Minibinder against a plant lipid-transfer-type domain from Acorus calamus: a residue-by-residue walkthrough

The target is a bifunctional inhibitor/plant lipid transfer protein/seed storage helical domain-containing protein from Acorus calamus. Target sequence: MGLLMALIWASTTTTTIKPVSAAFSCSDAVTALSPCGPFLITTGGVSAPTAECCRGAQSLEGMATTVQDRRALCECLKQTGPSFGVDPEKARQLPPLCKLSLNIPISPDVDCASIG
The binder is a 72-residue minibinder. Starting sequence: QQQQQQSLERAKLLRSKLPPKFQKTYDEIVRYRRRQRNKKGGKKEEEEEEEEELELAEKMLRGYEIAEALAQ

Structure prediction before any mutation:
């Protein structure tokens, strides 16, 4: 009778984990992908992503864990890619070349609301 | 001549506004493009090269500024 002091202090979940509205900012996302610039940007100089590029892309994938994160990333890349001069064909090639599970949005015409 | 000096100074200014990782990317692209032109173009390509360097800096800074605006 005396050793039921393993009363699990019922995890008094008094603190509701506030939803983090974003795990990252769009500026963080494009900064993580900046080593991919020589591959992604037209006449940028490399024909395949470097190890630094792939590490940045994988780090960004690890931060985009929720549907909201993935949609926010999609909108970020969709809005910024044309300004950076990203070649859409190279952008399409990046996920398989870096072995990403997440499809990085590759076109200004992507429907980010469809990302699930 | 005036355009050339303005383009060079403007490109340096805009590059300096980029975060360090973007500056590194800018420099890598610029170095590659210069090496390709040195093998083919020689001196008469320098003015076009400086305009392309300015355009690259403008595009990268605009892309980064859009990213900051979306980070709201």
């Amino acid at each position: 009778m005396g050793l039921l002091m393993a009363l699990i202090w019922a995890s008094t979940t008094t603190t509701t984990i506030k939803p983090v509205s974003a795990a990252f900012s769009c500026s963080d996302a494009v900064t993580a992908l900046s080593p991919c610039g020589p591959f992604l940007i037209t006449t940028g100089g490399v024909s395949a992503p470097t190890a630094e590029c792939c590490r940045g892309a994988q780090s960004l994938e690890g931060m985009a864990t929720t549907v909201q994160d993935r949609r926010a990333l999609c909108e970020c890349l969709k809005q910024t890619g044309p300004s950076f001069g990203v070649d859409p064909e190279k952008a399409r090639q990046l996920p398989p070349l870096c072995k990403l599970s997440l499809n990085i949005p590759i076109s200004p015409d992507v429907d980010c609301a469809s990302i699930g | 001549q005036q355009q050339q000096q303005q383009s060079l100074e403007r490109a340096k200014l805009l590059r300096s506004k980029l975060p360090p990782k973007f500056q590194k990317t800018y420099d890598e692209i610029v170095r590659y493009r210069r090496r390709q032109r040195n093998k083919k173009g020689g001196k008469k390509e320098e003015e076009e090269e400086e305009e392309e360097e300015l355009e690259l800096a403008e595009k990268m800074l605009r892309g980064y500024e859009i990213a900051e605006a979306l980070a709201q």

Nothing here was measured at the bench: the structures and the effects of every mutation are computed. "The parent sequence" means the best design so far, and each mutant was built on it.

The site was mostly a helical surface on the target. Cys26, Ser27, Val30, Thr31 and Ser34 lined one stretch, Cys76, Gln79, Thr80, Ser83 and Phe84 another, with Pro38, Glu52 and a loop from Ile41 to Val46 at the edge. Two binder helices covered it. In helix 2, Phe22 sat against target Val30, Thr31, Ser34 and Phe84, Lys24 formed a salt bridge with Glu52, Thr25 hydrogen-bonded to the backbone of Ser34, Ile29 packed near Pro38 and Ile41, and Arg33 hydrogen-bonded at Thr42 and Thr43. In helix 3, Met60 touched Phe84, Arg62 touched Ser83, Ile66 lay on Gln79 and Thr80, Ala67 nestled against Cys26, Ser27 and Val30, and Leu70 met Cys26 and Gln79.

1. The first mutant carried T25W, K59L and L70H. When tested, it was predicted to come out far behind the parent sequence. Thr25 had held the backbone of target Ser34 and rested on Gly37 and Pro38; Leu70 had packed on Cys26 and Gln79, while Lys59 only grazed Ser83 and Phe84. The model gave no trustworthy placement for the mutant, so there are no new contacts to read. Tryptophan may simply have been too large for threonine's place, but the three mutations weren't separated.

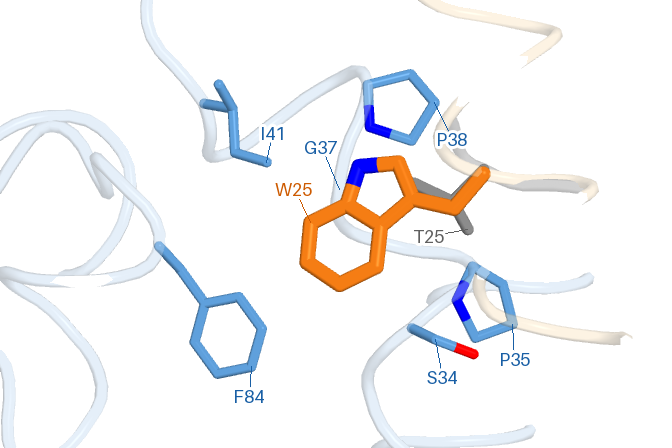
Close-up of T25W laid onto the earlier design's pose, with the old side chain gray, the new one orange and target residues Ser34, Pro35, Gly37, Pro38, Ile41 and Phe84 blue. Here and below, any dashes link polar atoms that lie close in one sampled model; only those that persist from model to model count as bonds in the text.

2. Next came K21H, T25L and A67L. With these installed, the mutant was predicted to prove a far inferior binder. Lys21 had packed on target Thr31, and Ala67 on Cys26, Ser27 and Val30. Again the binder could not be placed reliably. One certain change is that leucine at 25 cannot make the side-chain hydrogen bond that Thr25 made to Ser34, though the blame can't be assigned to one position.

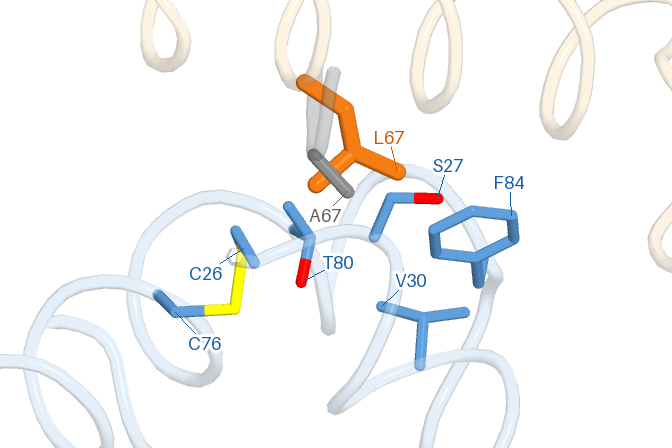
Close-up of A67L with target residues Cys26, Ser27, Val30, Cys76, Thr80 and Phe84.

3. This mutant combined K21P and Y32H, both in helix 2. With the pair put into the binder, predicted affinity for the target rose. Pro21 still packed on target Thr31, as Lys21 had, and His32 still packed on Gly45, as Tyr32 had. The contacts therefore don't explain the gain, and neither mutation can claim it alone. Both were carried forward into the parent sequence.

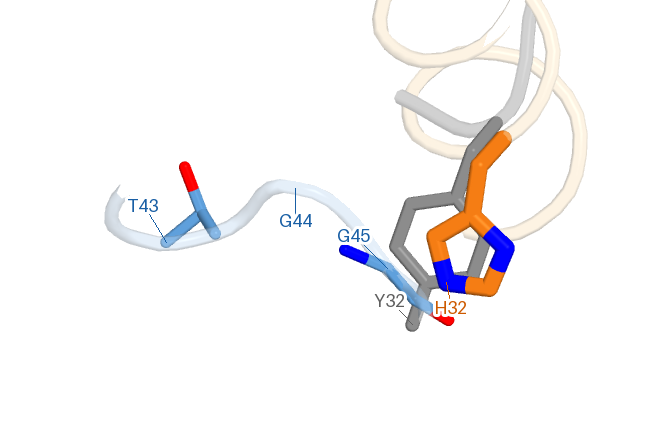
Close-up of Y32H with target residues Thr43, Gly44 and Gly45.

4. Q5H, E55R and I66E were made together. When tested, the mutant was predicted to come out ahead of the parent sequence. Positions 5 and 55 had no steady target contact before or after. At 66, in helix 3, isoleucine had packed on target Thr80, whereas glutamate hydrogen-bonded to Ser83. A polar side chain probably suited that polar patch better, although the other two mutations may have contributed. All three were kept.

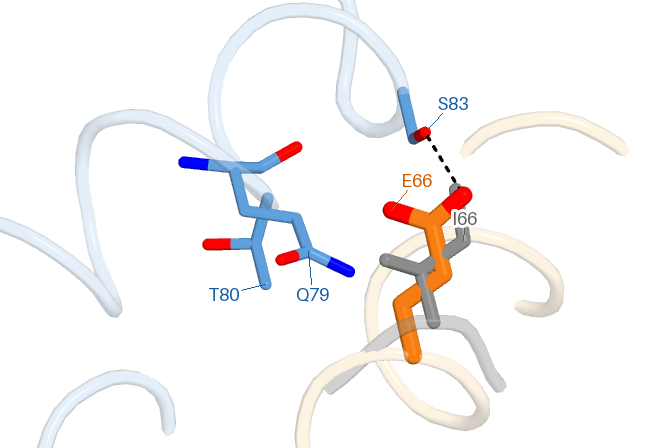
Close-up of I66E with target residues Gln79, Thr80 and Ser83.

5. F22L and A67L followed. With both installed, the mutant was predicted to prove a far inferior binder. Leu22 kept target Val30 and Phe84 but lost Thr31 and Ser34. Leu67 kept Ala67's contacts and added Thr80, and Lys59 now packed on Phe84. Meanwhile Arg33 lost its bond to the Thr42 backbone, Arg62 lost Ser83 and Leu70 lost Cys26. The larger side chain at 67 may have disturbed its neighbours. The parent sequence stayed as it was.

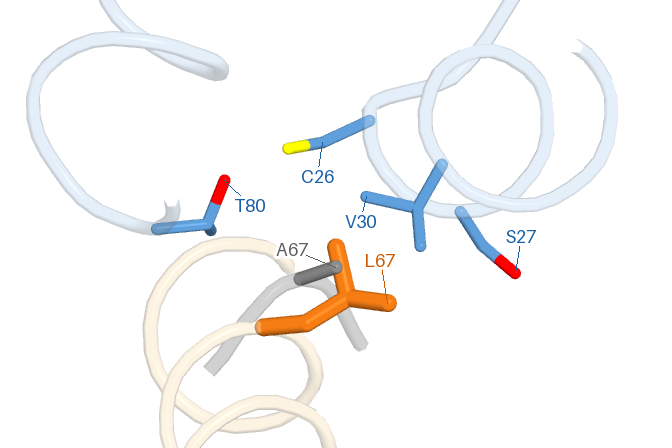
Close-up of A67L with target residues Cys26, Ser27, Val30 and Thr80.

6. Here the mutations were E28A, K44E and Y64D. With them put into the binder, predicted affinity for the target fell sharply. Glu28 had packed on target Pro38, which Ala28 only grazed. Position 44, in a loop, had no steady contact either way. Tyr64 had lightly touched Ser27, Val30, Thr31 and Phe84; Asp64 reached only Ser27 and Phe84. Arg33 also lost the Thr42 backbone. Swapping an aromatic ring for a small charged group beside Val30 and Phe84 was a likely cost, but not an isolated one. None was kept.

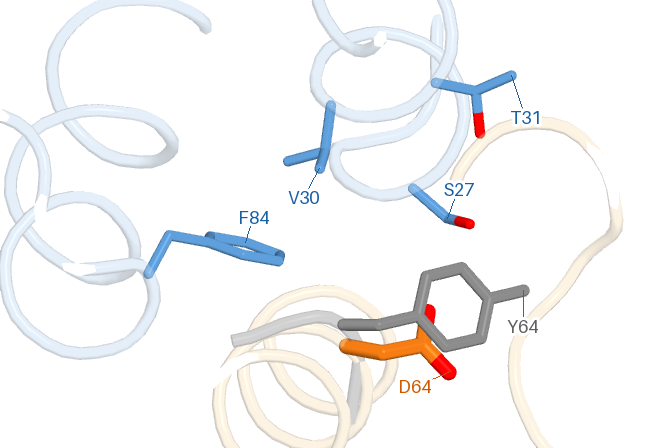
Close-up of Y64D with target residues Ser27, Val30, Thr31 and Phe84.

7. A67L returned, this time with E68R. When tested, the mutant was predicted to come out far behind the parent sequence. Leu67 touched the same target residues as Ala67: Cys26, Ser27 and Val30. Glu68's faint contact with Ser27 vanished in Arg68. Gln36 gained a hydrogen bond to the Gly45 backbone and Lys59 gained Phe84, but Arg33 lost the Thr42 backbone, Met60 lost Phe84 and Arg62 lost Ser83. The extra bulk at 67 again seems a plausible cause. The parent sequence was unchanged.

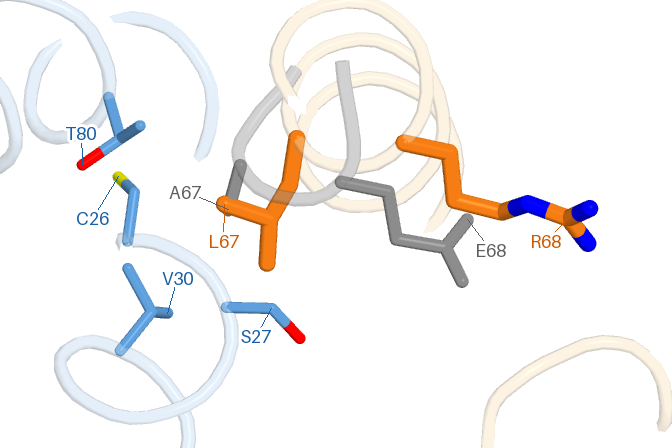
Close-up of A67L and E68R with target residues Cys26, Ser27, Val30 and Thr80.

8. L61D and Y64D put two aspartates into helix 3. With them installed, the mutant was predicted to prove a far inferior binder. Leu61 had no steady target contact, and Tyr64 had only its light touches on Ser27, Val30, Thr31 and Phe84. No dependable placement came out, so the contacts can't explain the result. Two added negative charges replacing hydrophobic or aromatic groups may have hurt the binder itself. Neither was kept.

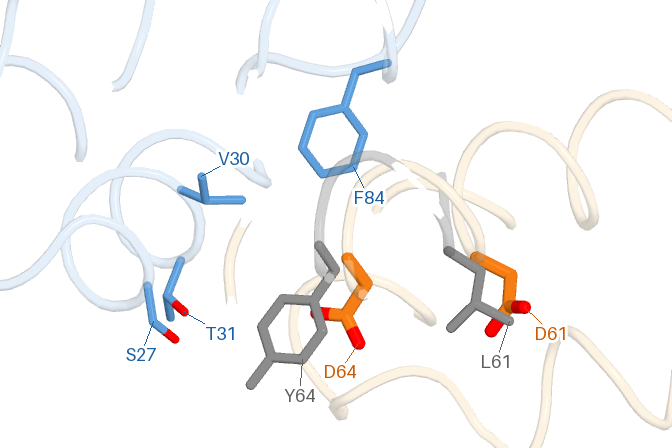
Close-up of Y64D and L61D with target residues Ser27, Val30, Thr31 and Phe84.

9. F22L, Y64D and A67L were combined. With all three put into the binder, predicted affinity for the target fell sharply. Leu22 held only target Phe84, where Phe22 had also covered Val30, Thr31 and Ser34. Asp64 kept just a faint touch on Phe84. Leu67 held Cys26, Ser27 and Val30 and added Thr80, while Leu70 lost Cys26. The loss of aromatic surface at 22 and 64 probably mattered, but the shares can't be divided. The parent sequence stood.

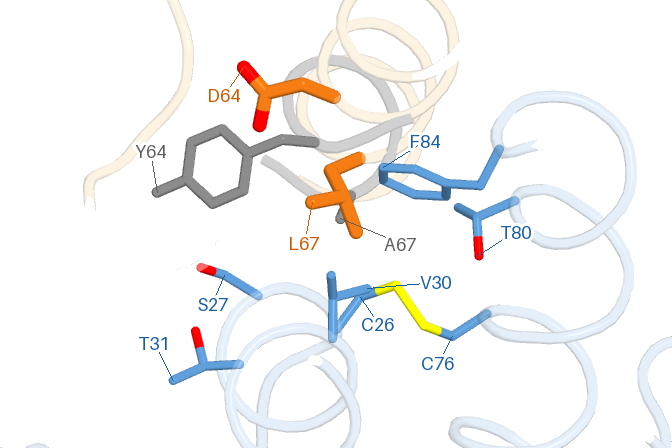
Close-up of A67L and Y64D with target residues Cys26, Ser27, Val30, Thr31, Cys76, Thr80 and Phe84.

10. T25Q and L70E came next. When tested, the mutant was predicted to come out behind the parent sequence. Gln25 packed on target Gly37 and Pro38 but no longer hydrogen-bonded to the Ser34 backbone. Glu70 kept Cys26 and lost Gln79. The missing hydrogen bond is a reasonable suspect, with the new charge at 70 another possibility. Neither mutation was carried on.

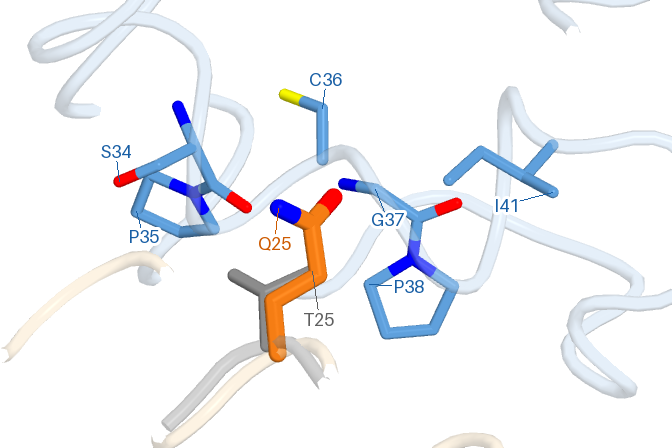
Close-up of T25Q with target residues Ser34, Pro35, Cys36, Gly37, Pro38 and Ile41.

11. This mutant held R33H and A67L. With them installed, it was predicted to prove an inferior binder. Arg33 had hydrogen-bonded to the backbones of target Thr42 and Thr43 and to the Thr43 side chain; His33 kept only the Thr43 backbone. Leu67 kept Ala67's contacts, but Met60 lost Phe84, Arg62 lost Ser83 and Leu70 lost Cys26. Histidine's shorter reach may account for part of the drop. The parent sequence was retained.

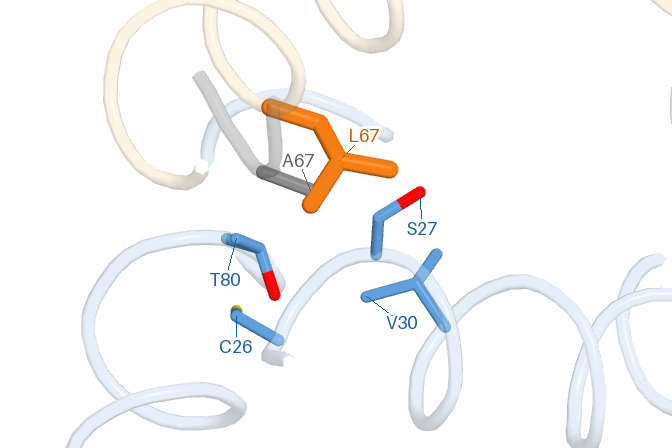
Close-up of A67L with target residues Cys26, Ser27, Val30 and Thr80.

12. P21K restored the original lysine, alongside K59I. With both put into the binder, predicted affinity for the target fell sharply. Pro21 had packed on target Thr31, while Lys21 only skimmed Thr31 and Ser34. Ile59 gained a firm contact with Phe84 and Glu66 packed on Thr80, yet Arg33 lost the Thr42 backbone, Met60 lost Phe84 and Arg62 lost Ser83. The weaker contact at 21 may have contributed, though the pair wasn't split. Pro21 and Lys59 stayed.

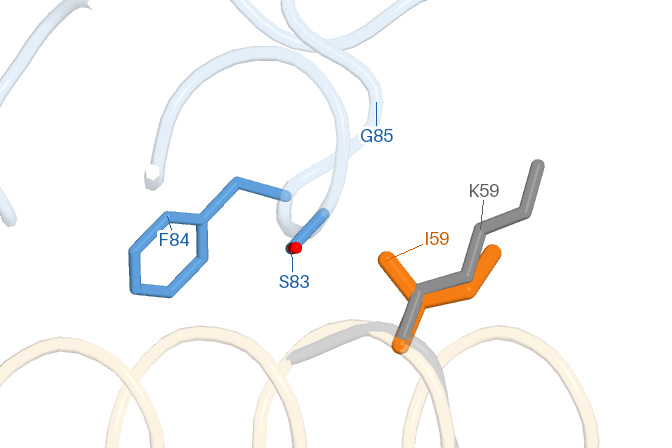
Close-up of K59I with target residues Ser83, Phe84 and Gly85.

13. E47R was paired with A67L. When tested, the mutant was predicted to come out behind the parent sequence. Position 47 had no steady target contact before or after, and Leu67 still packed on Cys26, Ser27 and Val30. Lys59 gained Phe84, while Arg33 lost the Thr42 backbone, Met60 lost Phe84 and Arg62 lost Ser83. Since residue 47 sat away from the target, the added size at 67 is the likelier cause, without being proven. Neither was kept.

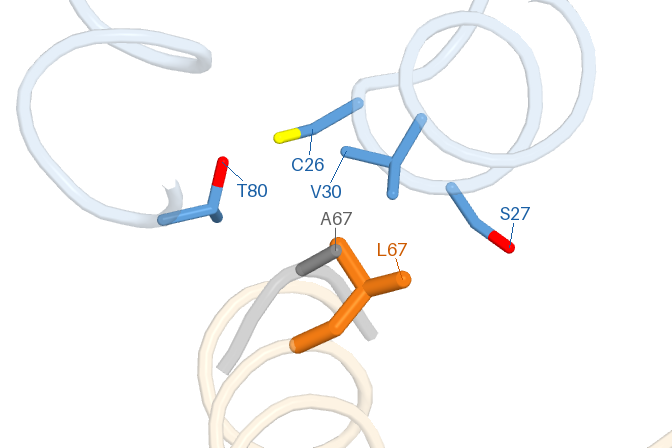
Close-up of A67L with target residues Cys26, Ser27, Val30 and Thr80.

14. Q2P, K59I and E65R were tried together. With them installed, the mutant was predicted to prove an equivalent binder. Positions 2 and 65 had no steady target contact either way. Ile59 packed on target Phe84 and Arg62 hydrogen-bonded to the Ser83 backbone, but Met60 lost Phe84 and Ala67 lost Ser27. Gains and losses may have roughly cancelled. With no clear advantage, the parent sequence was kept.

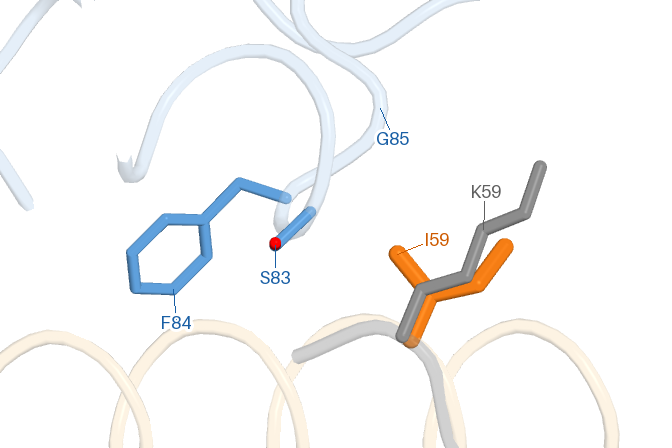
Close-up of K59I with target residues Ser83, Phe84 and Gly85.

15. M60Y, A67I and A71H all fell in helix 3. With them put into the binder, predicted affinity for the target dropped sharply. Tyr60 still packed on target Phe84. Ile67 gained Thr80 and Phe84 but lost Cys26, and His71 firmed up a contact with Ser27. Elsewhere Phe22 lost Thr31 and Ser34, His32 moved from Gly45 to Pro38, and Glu28 ended up near Glu52. Those two like charges would be expected to repel, one possible part of the loss. Nothing was carried forward.

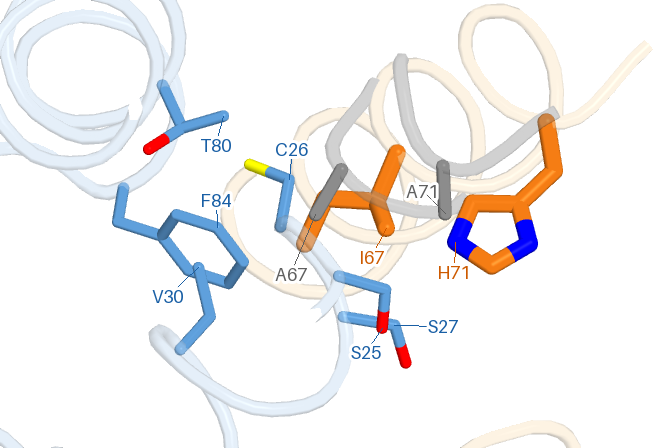
Close-up of A67I and A71H with target residues Ser25, Cys26, Ser27, Val30, Thr80 and Phe84.

16. The mutations here were E28K, R33W and M60A. When tested, the mutant was predicted to come out far behind the parent sequence. The binder settled in a different pose: Lys28 packed on target Phe84, Trp33 on Ser27 and Val30, and the backbone of Ala60 hydrogen-bonded to Ser34. Tryptophan could not replace arginine's charged hydrogen bonding at Thr42 and Thr43, which may have helped loosen the original arrangement. The parent sequence remained.

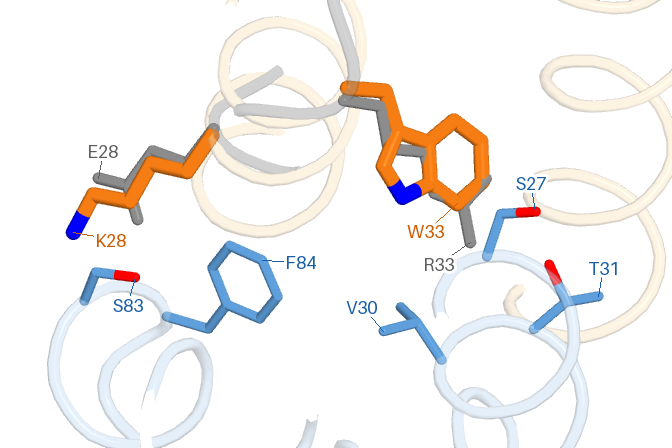
Close-up of R33W and E28K, with the old binder laid onto the new pose and target residues Ser27, Val30, Thr31, Ser83 and Phe84.

17. R33L, R62N and Q72M were combined. With them installed, the mutant was predicted to prove an equivalent binder. Leu33 merely brushed target Thr43, losing Arg33's hydrogen bonds, and Asn62 made only light contact with Ser83. Met72, at the binder's end, packed on Phe24, Ser25, Cys26, Ala72 and Cys76, where Gln72 had just grazed Ile17. This new hydrophobic contact may have offset the polar losses. The parent sequence was kept.

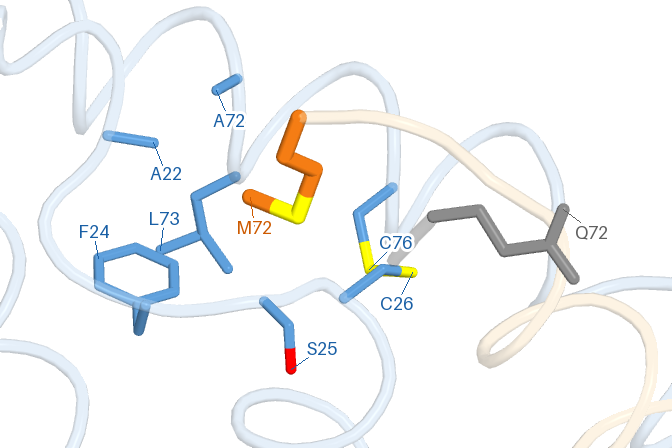
Close-up of Q72M, with the old binder laid onto the new pose and target residues Ala22, Phe24, Ser25, Cys26, Ala72, Leu73 and Cys76.

18. F22L was tested with L70M. With both put into the binder, predicted affinity for the target held. Leu22 kept target Val30, Ser34 and Phe84 but lost Thr31. Met70 kept Cys26 and Gln79 and added Glu75 and Cys76. Both replacements were hydrophobic, which probably explains why they were tolerated. Neither displaced the parent sequence.

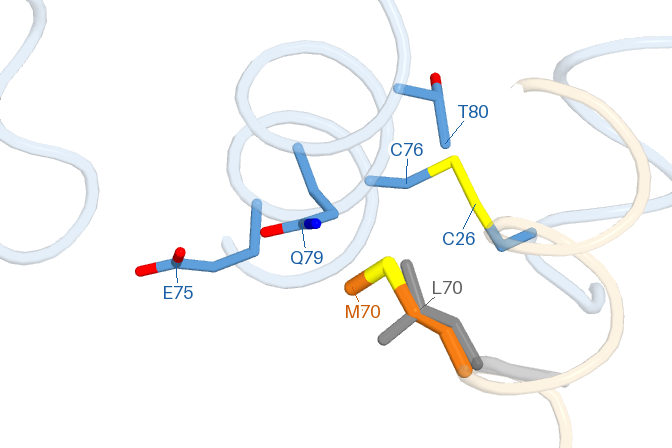
Close-up of L70M with target residues Cys26, Glu75, Cys76, Gln79 and Thr80.

The best design overall was therefore the one reached with the fourth mutant, carrying Q5H, K21P, Y32H, E55R and I66E. It was predicted to bind better than the starting design, with a confidently modelled interface. Final sequence: QQQQHQSLERAKLLRSKLPPPFQKTYDEIVRHRRRQRNKKGGKKEEEEEEEEELRLAEKMLRGYEEAEALAQ

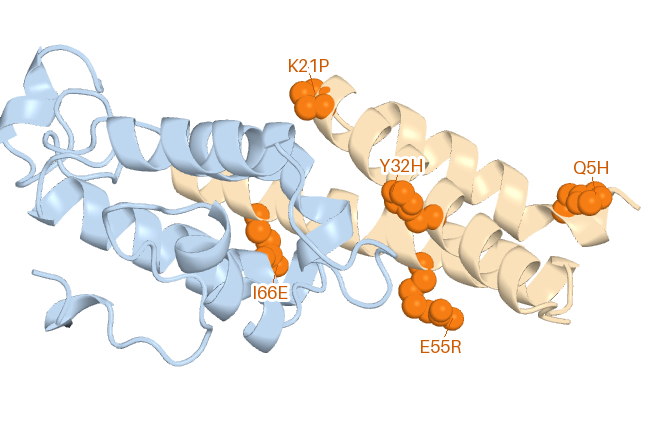
The whole final complex, with the target pale blue, the binder pale orange and the side chains that differ from the start shown as orange spheres.

What did this target want from a binder? The predictions favored a small residue at 67, against target Cys26, Ser27 and Val30: every mutant with leucine or isoleucine there lost, though always with a companion mutation. They favored keeping Thr25, which is small and able to hydrogen-bond to the Ser34 backbone; tryptophan, leucine and glutamine all appeared in losing mutants. Positions 22 and 70 called for hydrophobic side chains, since leucine at 22 with methionine at 70 held level, while histidine or glutamate at 70 went with losses. Tyr64 was best left alone, as aspartate there accompanied a large loss each time.

At the edges, glutamate at 66 suited Ser83, and proline at 21 looked preferable to lysine, both with the doubt that comes from grouped mutations. Glu28 and Met60 were also safer unchanged. Arg33 made good hydrogen bonds at Thr42 and Thr43, yet its loss was survivable when Met72 added contact elsewhere. Lys24 and Ile29 were never varied, so their salt bridge and packing remain sensible but untested features to keep. Above all, the predictions advised against extra bulk at 25 or 67 and against negative charge at 64.